Student: Which surface does this nanobody cover on its target, a nucleotidyltransferase domain-containing protein from Chloroflexota?

Target: MPNQTVQQAIQMMVERLVARFDPEQIILFGSQARESANPASDVDLLVIMPFSGSKRAKQLEMRVALRDITIPKDIILATPDEVTRRRDIVGTIIRPALREGKVLYARSPE

Starting nanobody: QVQLVESGGGLVQVGGSLRLSCVVSGSVEDNYPMGWYRQAPGKRREMVADIFTYGMIKYAGSVKGRFTISRDNAKKTSYLQMNNVKPEDTGVYYCRLVISDEYWGQGTQVTVSS

Folding the sequences together gives this model.
């Protein structure tokens, strides 16, 4: 579990990502998702949503939206289809994020 | 395995109050996303309120200001406080939990009468 200061920053990031991009899910993964997380470790977020056009451009848009939140962070964008295809593939970022990560946000089902 | 059990439903008069509870059983270590949903006869199940891992809360527009979602992590319980209820609030209320998979309770009936 992240410490309280890091948790507050993560909550701010989740709220802003939800408000501006309407993702399907946001998952915390990597070292901050583990119980012994170092407070200085990067915050790794997997953002799952459909999008058209450039993944790189969309990821940049997200990083710009969060630039005033100064904790070290990494934002990985994936479509729901991409998650389905890669969830069981060893060596991808998506597989360990789904197996070891913590769901922070999930959109309501229709 | 993970199970959700709703309770607290029943008959309530227009303008009254009711509190629903959802108890999570099984090995759930963290404050995963939880929510309350409702379904009226002949309608689709709709979101009422969601509470997320670090405390972000969302409400359906129709209940904002009248309903409050909360949770007690020590008791693994989510609450929906329903105040100033209206006839449109009638329906079966379901608890939802999201881990890797989605879990639902059996539902508890709320009937608003005049």
């Amino acid at each position: 579990m992240p410490n309280q200061t890091v948790q507050q920053a993560i909550q701010m990031m989740v709220e802003r990502l939800v408000a501006r991009f309407d993702p399907e899910q946001i998952i915390l993964f990597g070292s901050q998702a583990r119980e012994s997380a170092n407070p200085a470790s990067d915050v790794d977020l997997l953002v799952i949503m459909p999008f058209s056009g450039s993944k790189r451009a969309k990821q940049l848009e997200m990083r710009v939206a969060l630039r005033d939140i100064t904790i070290p962070k990494d934002i990985i964008l994936a479509t729901p289809d991409e998650v389905t295809r890669r969830r069981d593939i060893v060596g991808t970022i998506i597989r360990p994020a789904l197996r070891e990560g913590k769901v922070l946000y999930a959109r309501s089902p229709e | 395995q993970v199970q959700l059990v709703e309770s607290g439903g029943g008959l309530v008069q227009v303008g009254g109050s009711l509190r629903l509870s959802c108890v999570v059983s099984g090995s759930v270590e963290d404050n995963y996303p939880m929510g309350w949903y409702r379904q009226a006869p002949g309608k689709r199940r709709e979101m009422v309120a969601d509470i997320f891992t670090y405390g972000m809360i969302k409400y359906a527009g129709s209940v904002k200001g009248r309903f409050t979602i909360s949770r007690d992590n020590a008791k693994k319980t989510s609450y929906l406080q329903m105040n100033n209820v209206k006839p449109e609030d009638t329906g079966v209320y379901y608890c939802r939990l999201v881990i890797s998979d989605e879990y639902w309770g059996q539902g508890t009936q709320v009937t608003v009468s005049s």

Tutor: It covers the target's strand from K102 to A106, the loop after it through P109, and a helix running from Q7 to V18. Numbering is sequential along each chain, not by an antibody scheme. All structures and binding effects here are predicted, not measured.

Student: The first step is Y54D, in the binder's CDR2. What happens?

Tutor: Computed binding goes down sharply. Y54 rests against target P2, Q7, I10, Q11 and L104, whereas the aspartate variant has no reliable docking position. A short, charged side chain probably cannot replace the ring on this partly nonpolar patch.

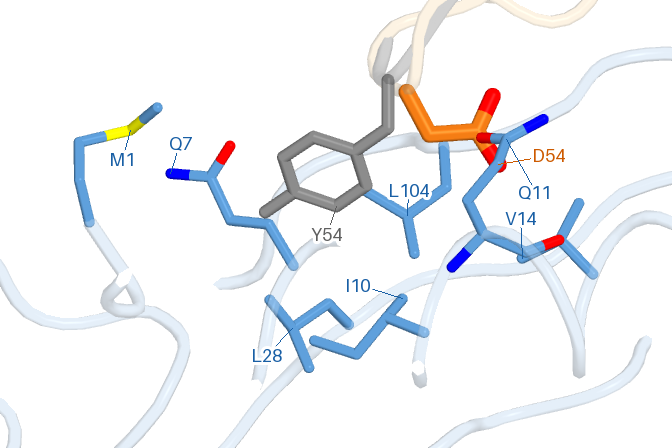
Y54D overlaid on the earlier pose near target Q7, I10 and L104, with the old side chain gray, the new one orange and target residues blue. Here and below, any dashes link polar atoms that lie close in one sampled model; a bond that most other predictions lack is treated as absent in the text.

Student: What about F52L, in the same loop?

Tutor: It scores far below the starting design, which remains our template, the best design so far. F52 lies against target Y105, and with leucine the complex becomes uncertain. Greasiness alone seems insufficient to replace that aromatic contact.

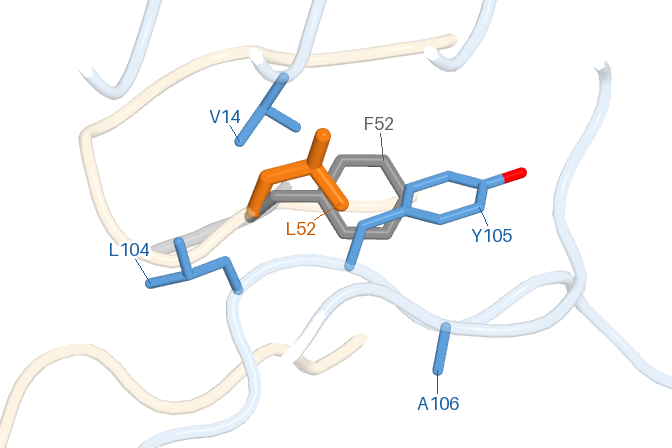
F52L beside target V14, L104, Y105 and A106.

Student: And Y54Q?

Tutor: This substitution is expected to reduce affinity greatly, with no dependable pose. Glutamine is neutral, so aspartate's charge was probably not the whole problem. Neither offers a broad face to target I10 and L104.

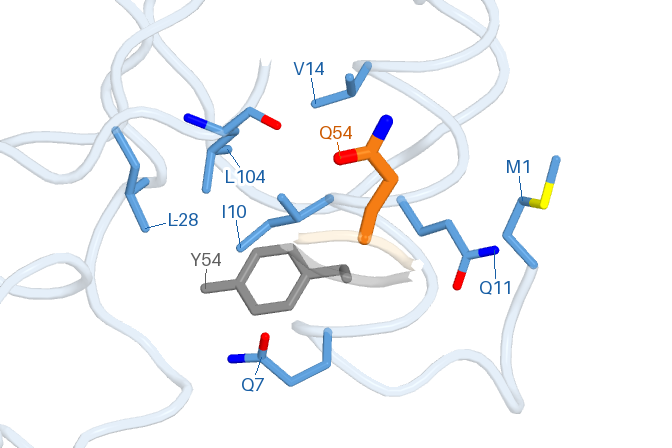
Y54Q near target Q7, I10, Q11 and L104.

Student: How does F52V+Y54T fare?

Tutor: It underperforms badly in silico, with no convincing binding mode. Small, branched side chains replace the rings that met target Y105 and the patch around I10. The blame cannot be divided between them.

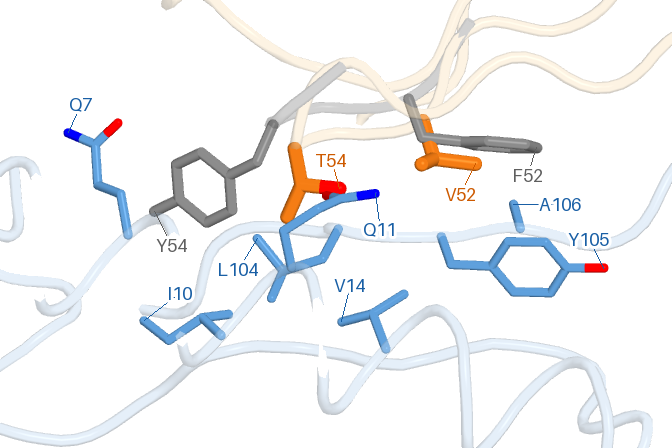
F52V+Y54T overlaid on the earlier pose, near target I10, L104 and Y105.

Student: What does Y32F+P33V do in CDR1?

Tutor: It scores about level with the template and is not kept. V33 retains proline's contact with target V103 and adds L104. However, F32 loses tyrosine's faint touch on V103, and binder D30 leaves target K102. These changes may cancel out.

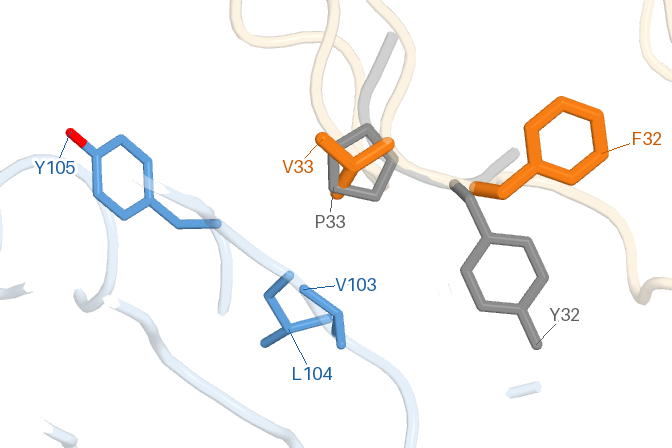
Y32F+P33V beside target V103, L104 and Y105.

Student: And D30S+Y32I?

Tutor: The pair is computed to be strongly unfavorable. In the template, D30 leans on target K102 and Y32 grazes V103, but the variant cannot be placed with confidence. Losing an acid near lysine, or a ring that may support the loop, could be responsible.

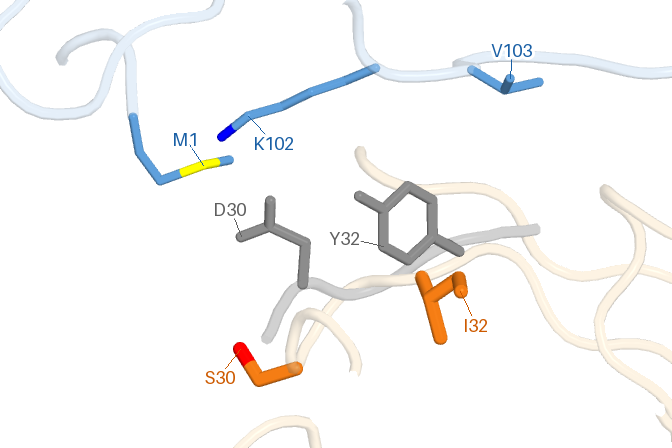
D30S+Y32I near target M1, K102 and V103.

Student: What comes of I99T, in CDR3?

Tutor: Computed binding goes up, making this the template. Both residues only brush target V103, while binder D30 trades its packing against K102 for a backbone hydrogen bond to it. The benefit may be indirect, through how the loops settle.

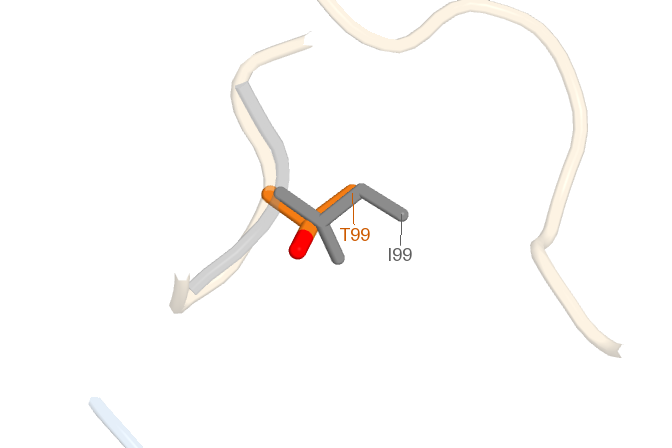
I99T, with no target residue near enough to draw.

Student: What about M56F+S100R, spanning CDR2 and CDR3?

Tutor: Together they are expected to enhance affinity, and both carry forward. F56 keeps methionine's contacts with target V14, E15 and Y105 and reaches V18, plausibly covering more nonpolar surface. Where S100 only skimmed target L98, the longer R100 hydrogen-bonds to the backbone of L98 and R99. Either or both could supply the gain.

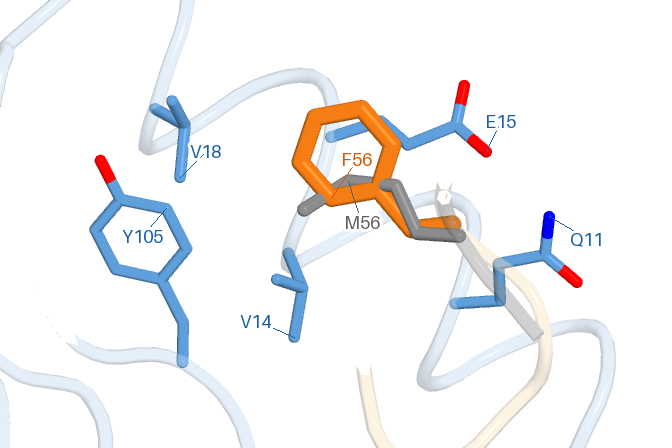
M56F beside target V14, E15, V18 and Y105.

Student: How does Y32F do alone?

Tutor: Computed binding is essentially unchanged, so the template stays. Y32 now sits against target K102, whereas F32 makes only glancing contact with K102 and V103. The hydroxyl appears to contribute little.

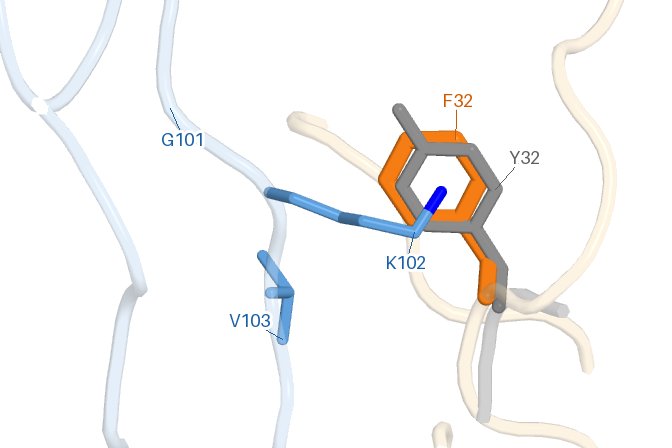
Y32F near target G101, K102 and V103.

Student: And F52Y+F56Y, adding a hydroxyl to each ring?

Tutor: That scores far below the template. Y52 keeps target Y105, adds L104 and hydrogen-bonds to the backbone of A106. Y56 keeps E15, V18 and Y105 but loses V14. Burying polar groups may be costly here, though neither substitution is isolated. Extra contacts do not guarantee a better prediction.

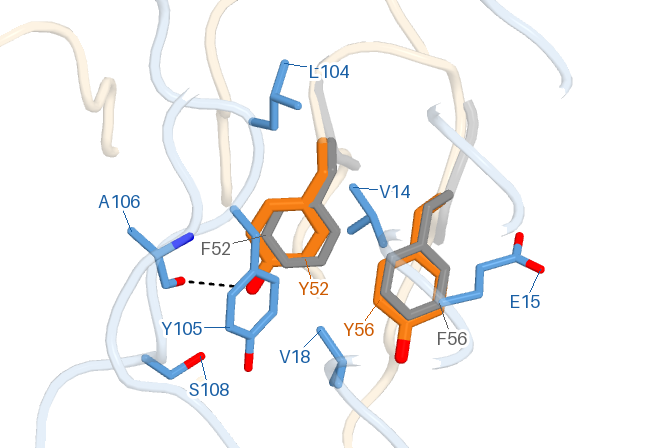
F52Y+F56Y among target V14, E15, V18, Y105 and A106.

Student: What does R100Y do?

Tutor: It is expected to reduce affinity. Tyrosine lies against target L98 but gives up arginine's hydrogen bonds to the L98 and R99 backbone. This stretch of helix seems to prefer a long, flexible donor to a ring.

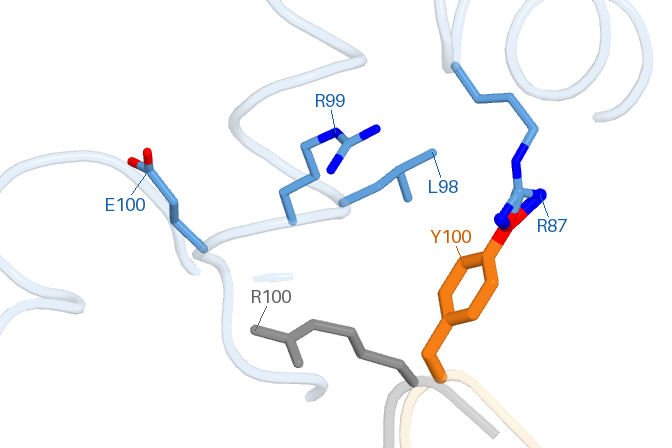
R100Y near target L98, R99 and E100.

Student: And T99R, next door?

Tutor: It performs much like the template in silico and is not adopted. Arginine, like threonine, hardly reaches target V103, and binder Y32 loses contact with K102. The added length finds no new partner.

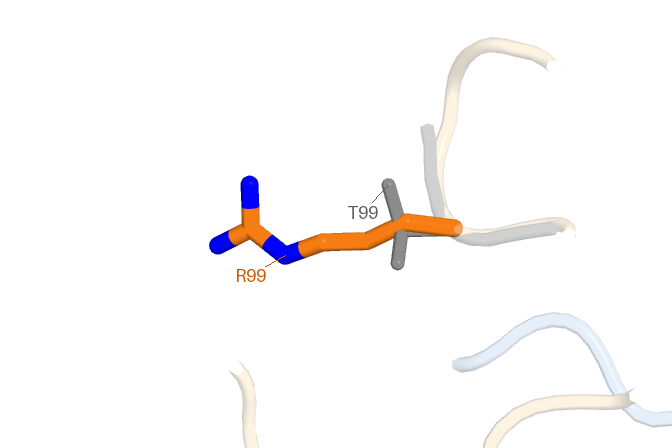
T99R, with no target residue within drawing range.

Student: What happens with P33A+Y54W?

Tutor: Computed binding falls steeply, and the docking is unreliable. The template has P33 against target V103, and Y54 against P2, Q7, I10 and L104. Tryptophan may be too bulky, or alanine may loosen CDR1; this step cannot distinguish the two.

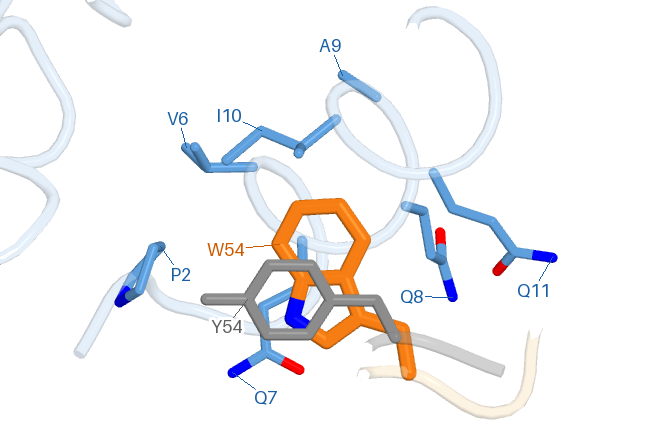
Y54W overlaid on the earlier pose, near target P2, Q7, I10 and Q11.

Student: And Y54G?

Tutor: It is computed to be highly unfavorable, again without a trustworthy pose. Glycine leaves no side chain to cover target I10 and L104. With the aspartate and glutamine results, this suggests that the tyrosine anchors the binder.

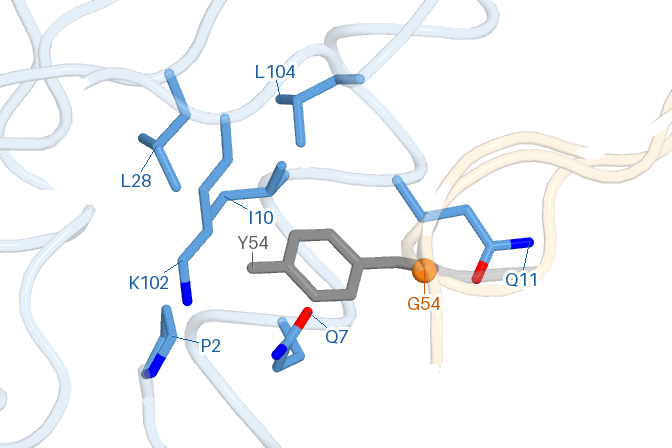
Y54G near target P2, Q7, I10 and L104.

Student: How does T53L fare, between those CDR2 rings?

Tutor: It outperforms the template in silico and replaces it. T53 touches target K102 and L104 and hydrogen-bonds to the V103 backbone, while L53 contacts only L104. Binder D30 and Y32 also lose their links to K102. A better hydrophobic fit against L104 may outweigh all this, but the contacts alone do not explain the gain.

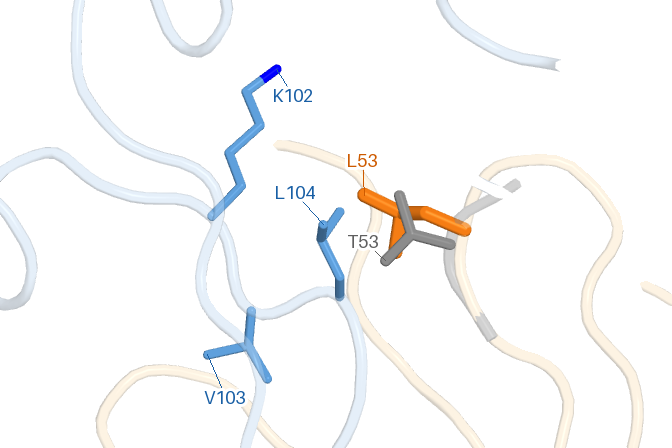
T53L beside target K102, V103 and L104.

Student: What about E29S+T99D, in CDR1 and CDR3?

Tutor: The pair scores above the template, and both are retained. Neither E29 nor S29 has a lasting target contact here, and D99 loses threonine's marginal one with V103. Binder D30 also comes near target E35, a like charge. The contacts offer no explanation for the improvement.

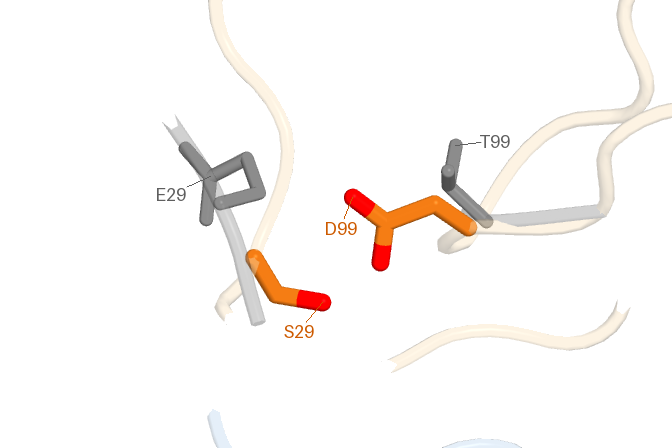
E29S+T99D, with no target residue close enough to show.

Student: And F52I+L53V?

Tutor: This is expected to reduce affinity severely, leaving no well-defined complex. It removes the ring beside target Y105 and shortens the side chain against L104. The result fits the earlier losses at binder position 52, though valine could contribute.

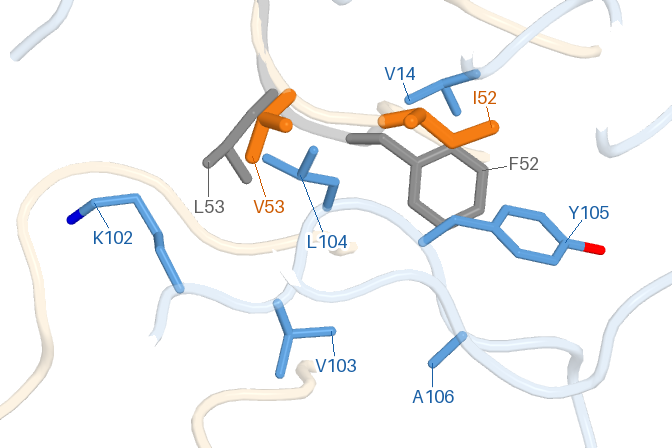
F52I+L53V near target V103, L104, Y105 and A106.

Student: Which design comes out best overall?

Tutor: The one carrying E29S+T53L+M56F+I99D+S100R. It scores far above the start, with a confidently predicted interface.

Final nanobody: QVQLVESGGGLVQVGGSLRLSCVVSGSVSDNYPMGWYRQAPGKRREMVADIFLYGFIKYAGSVKGRFTISRDNAKKTSYLQMNNVKPEDTGVYYCRLVDRDEYWGQGTQVTVSS

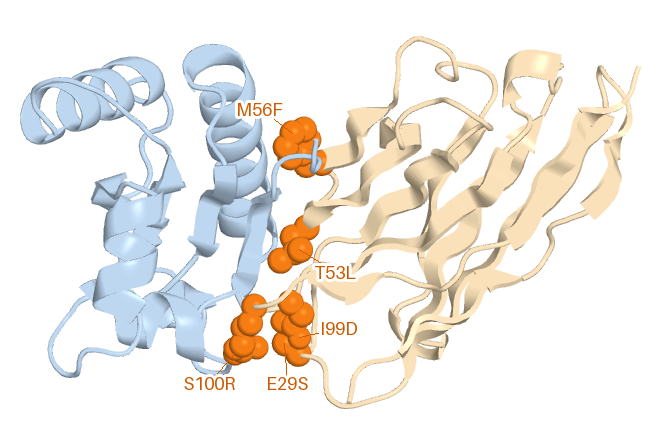
The final complex, with the target pale blue, the binder pale orange and side chains that differ from the start as orange spheres.

Student: So what does this target want from a binder?

Tutor: The predictions favor a hydrophobic, largely aromatic CDR2. That means binder F52 against target Y105, L53 against L104, and Y54 across P2, Q7, I10 and L104. Binder F56 covers V14, E15, V18 and Y105, although its benefit is seen only together with R100. In CDR3, that arginine is preferred to tyrosine, probably because it hydrogen-bonds to the target backbone at R99.

Binder Y37 and D50 hydrogen-bond to target S108, and R96 to the R107 backbone, while binder V98 meets A106 and W104 meets P109. These positions are never varied, so their preferences are unknown. Binder position 99 accepts polar side chains of either charge, and position 32 takes either tyrosine or phenylalanine.

The predictions argue against aliphatic replacements for F52, small or polar nonaromatic replacements for Y54, and adding hydroxyls at 52 and 56 together. They also disfavor the pairs D30S+Y32I and P33A+Y54W.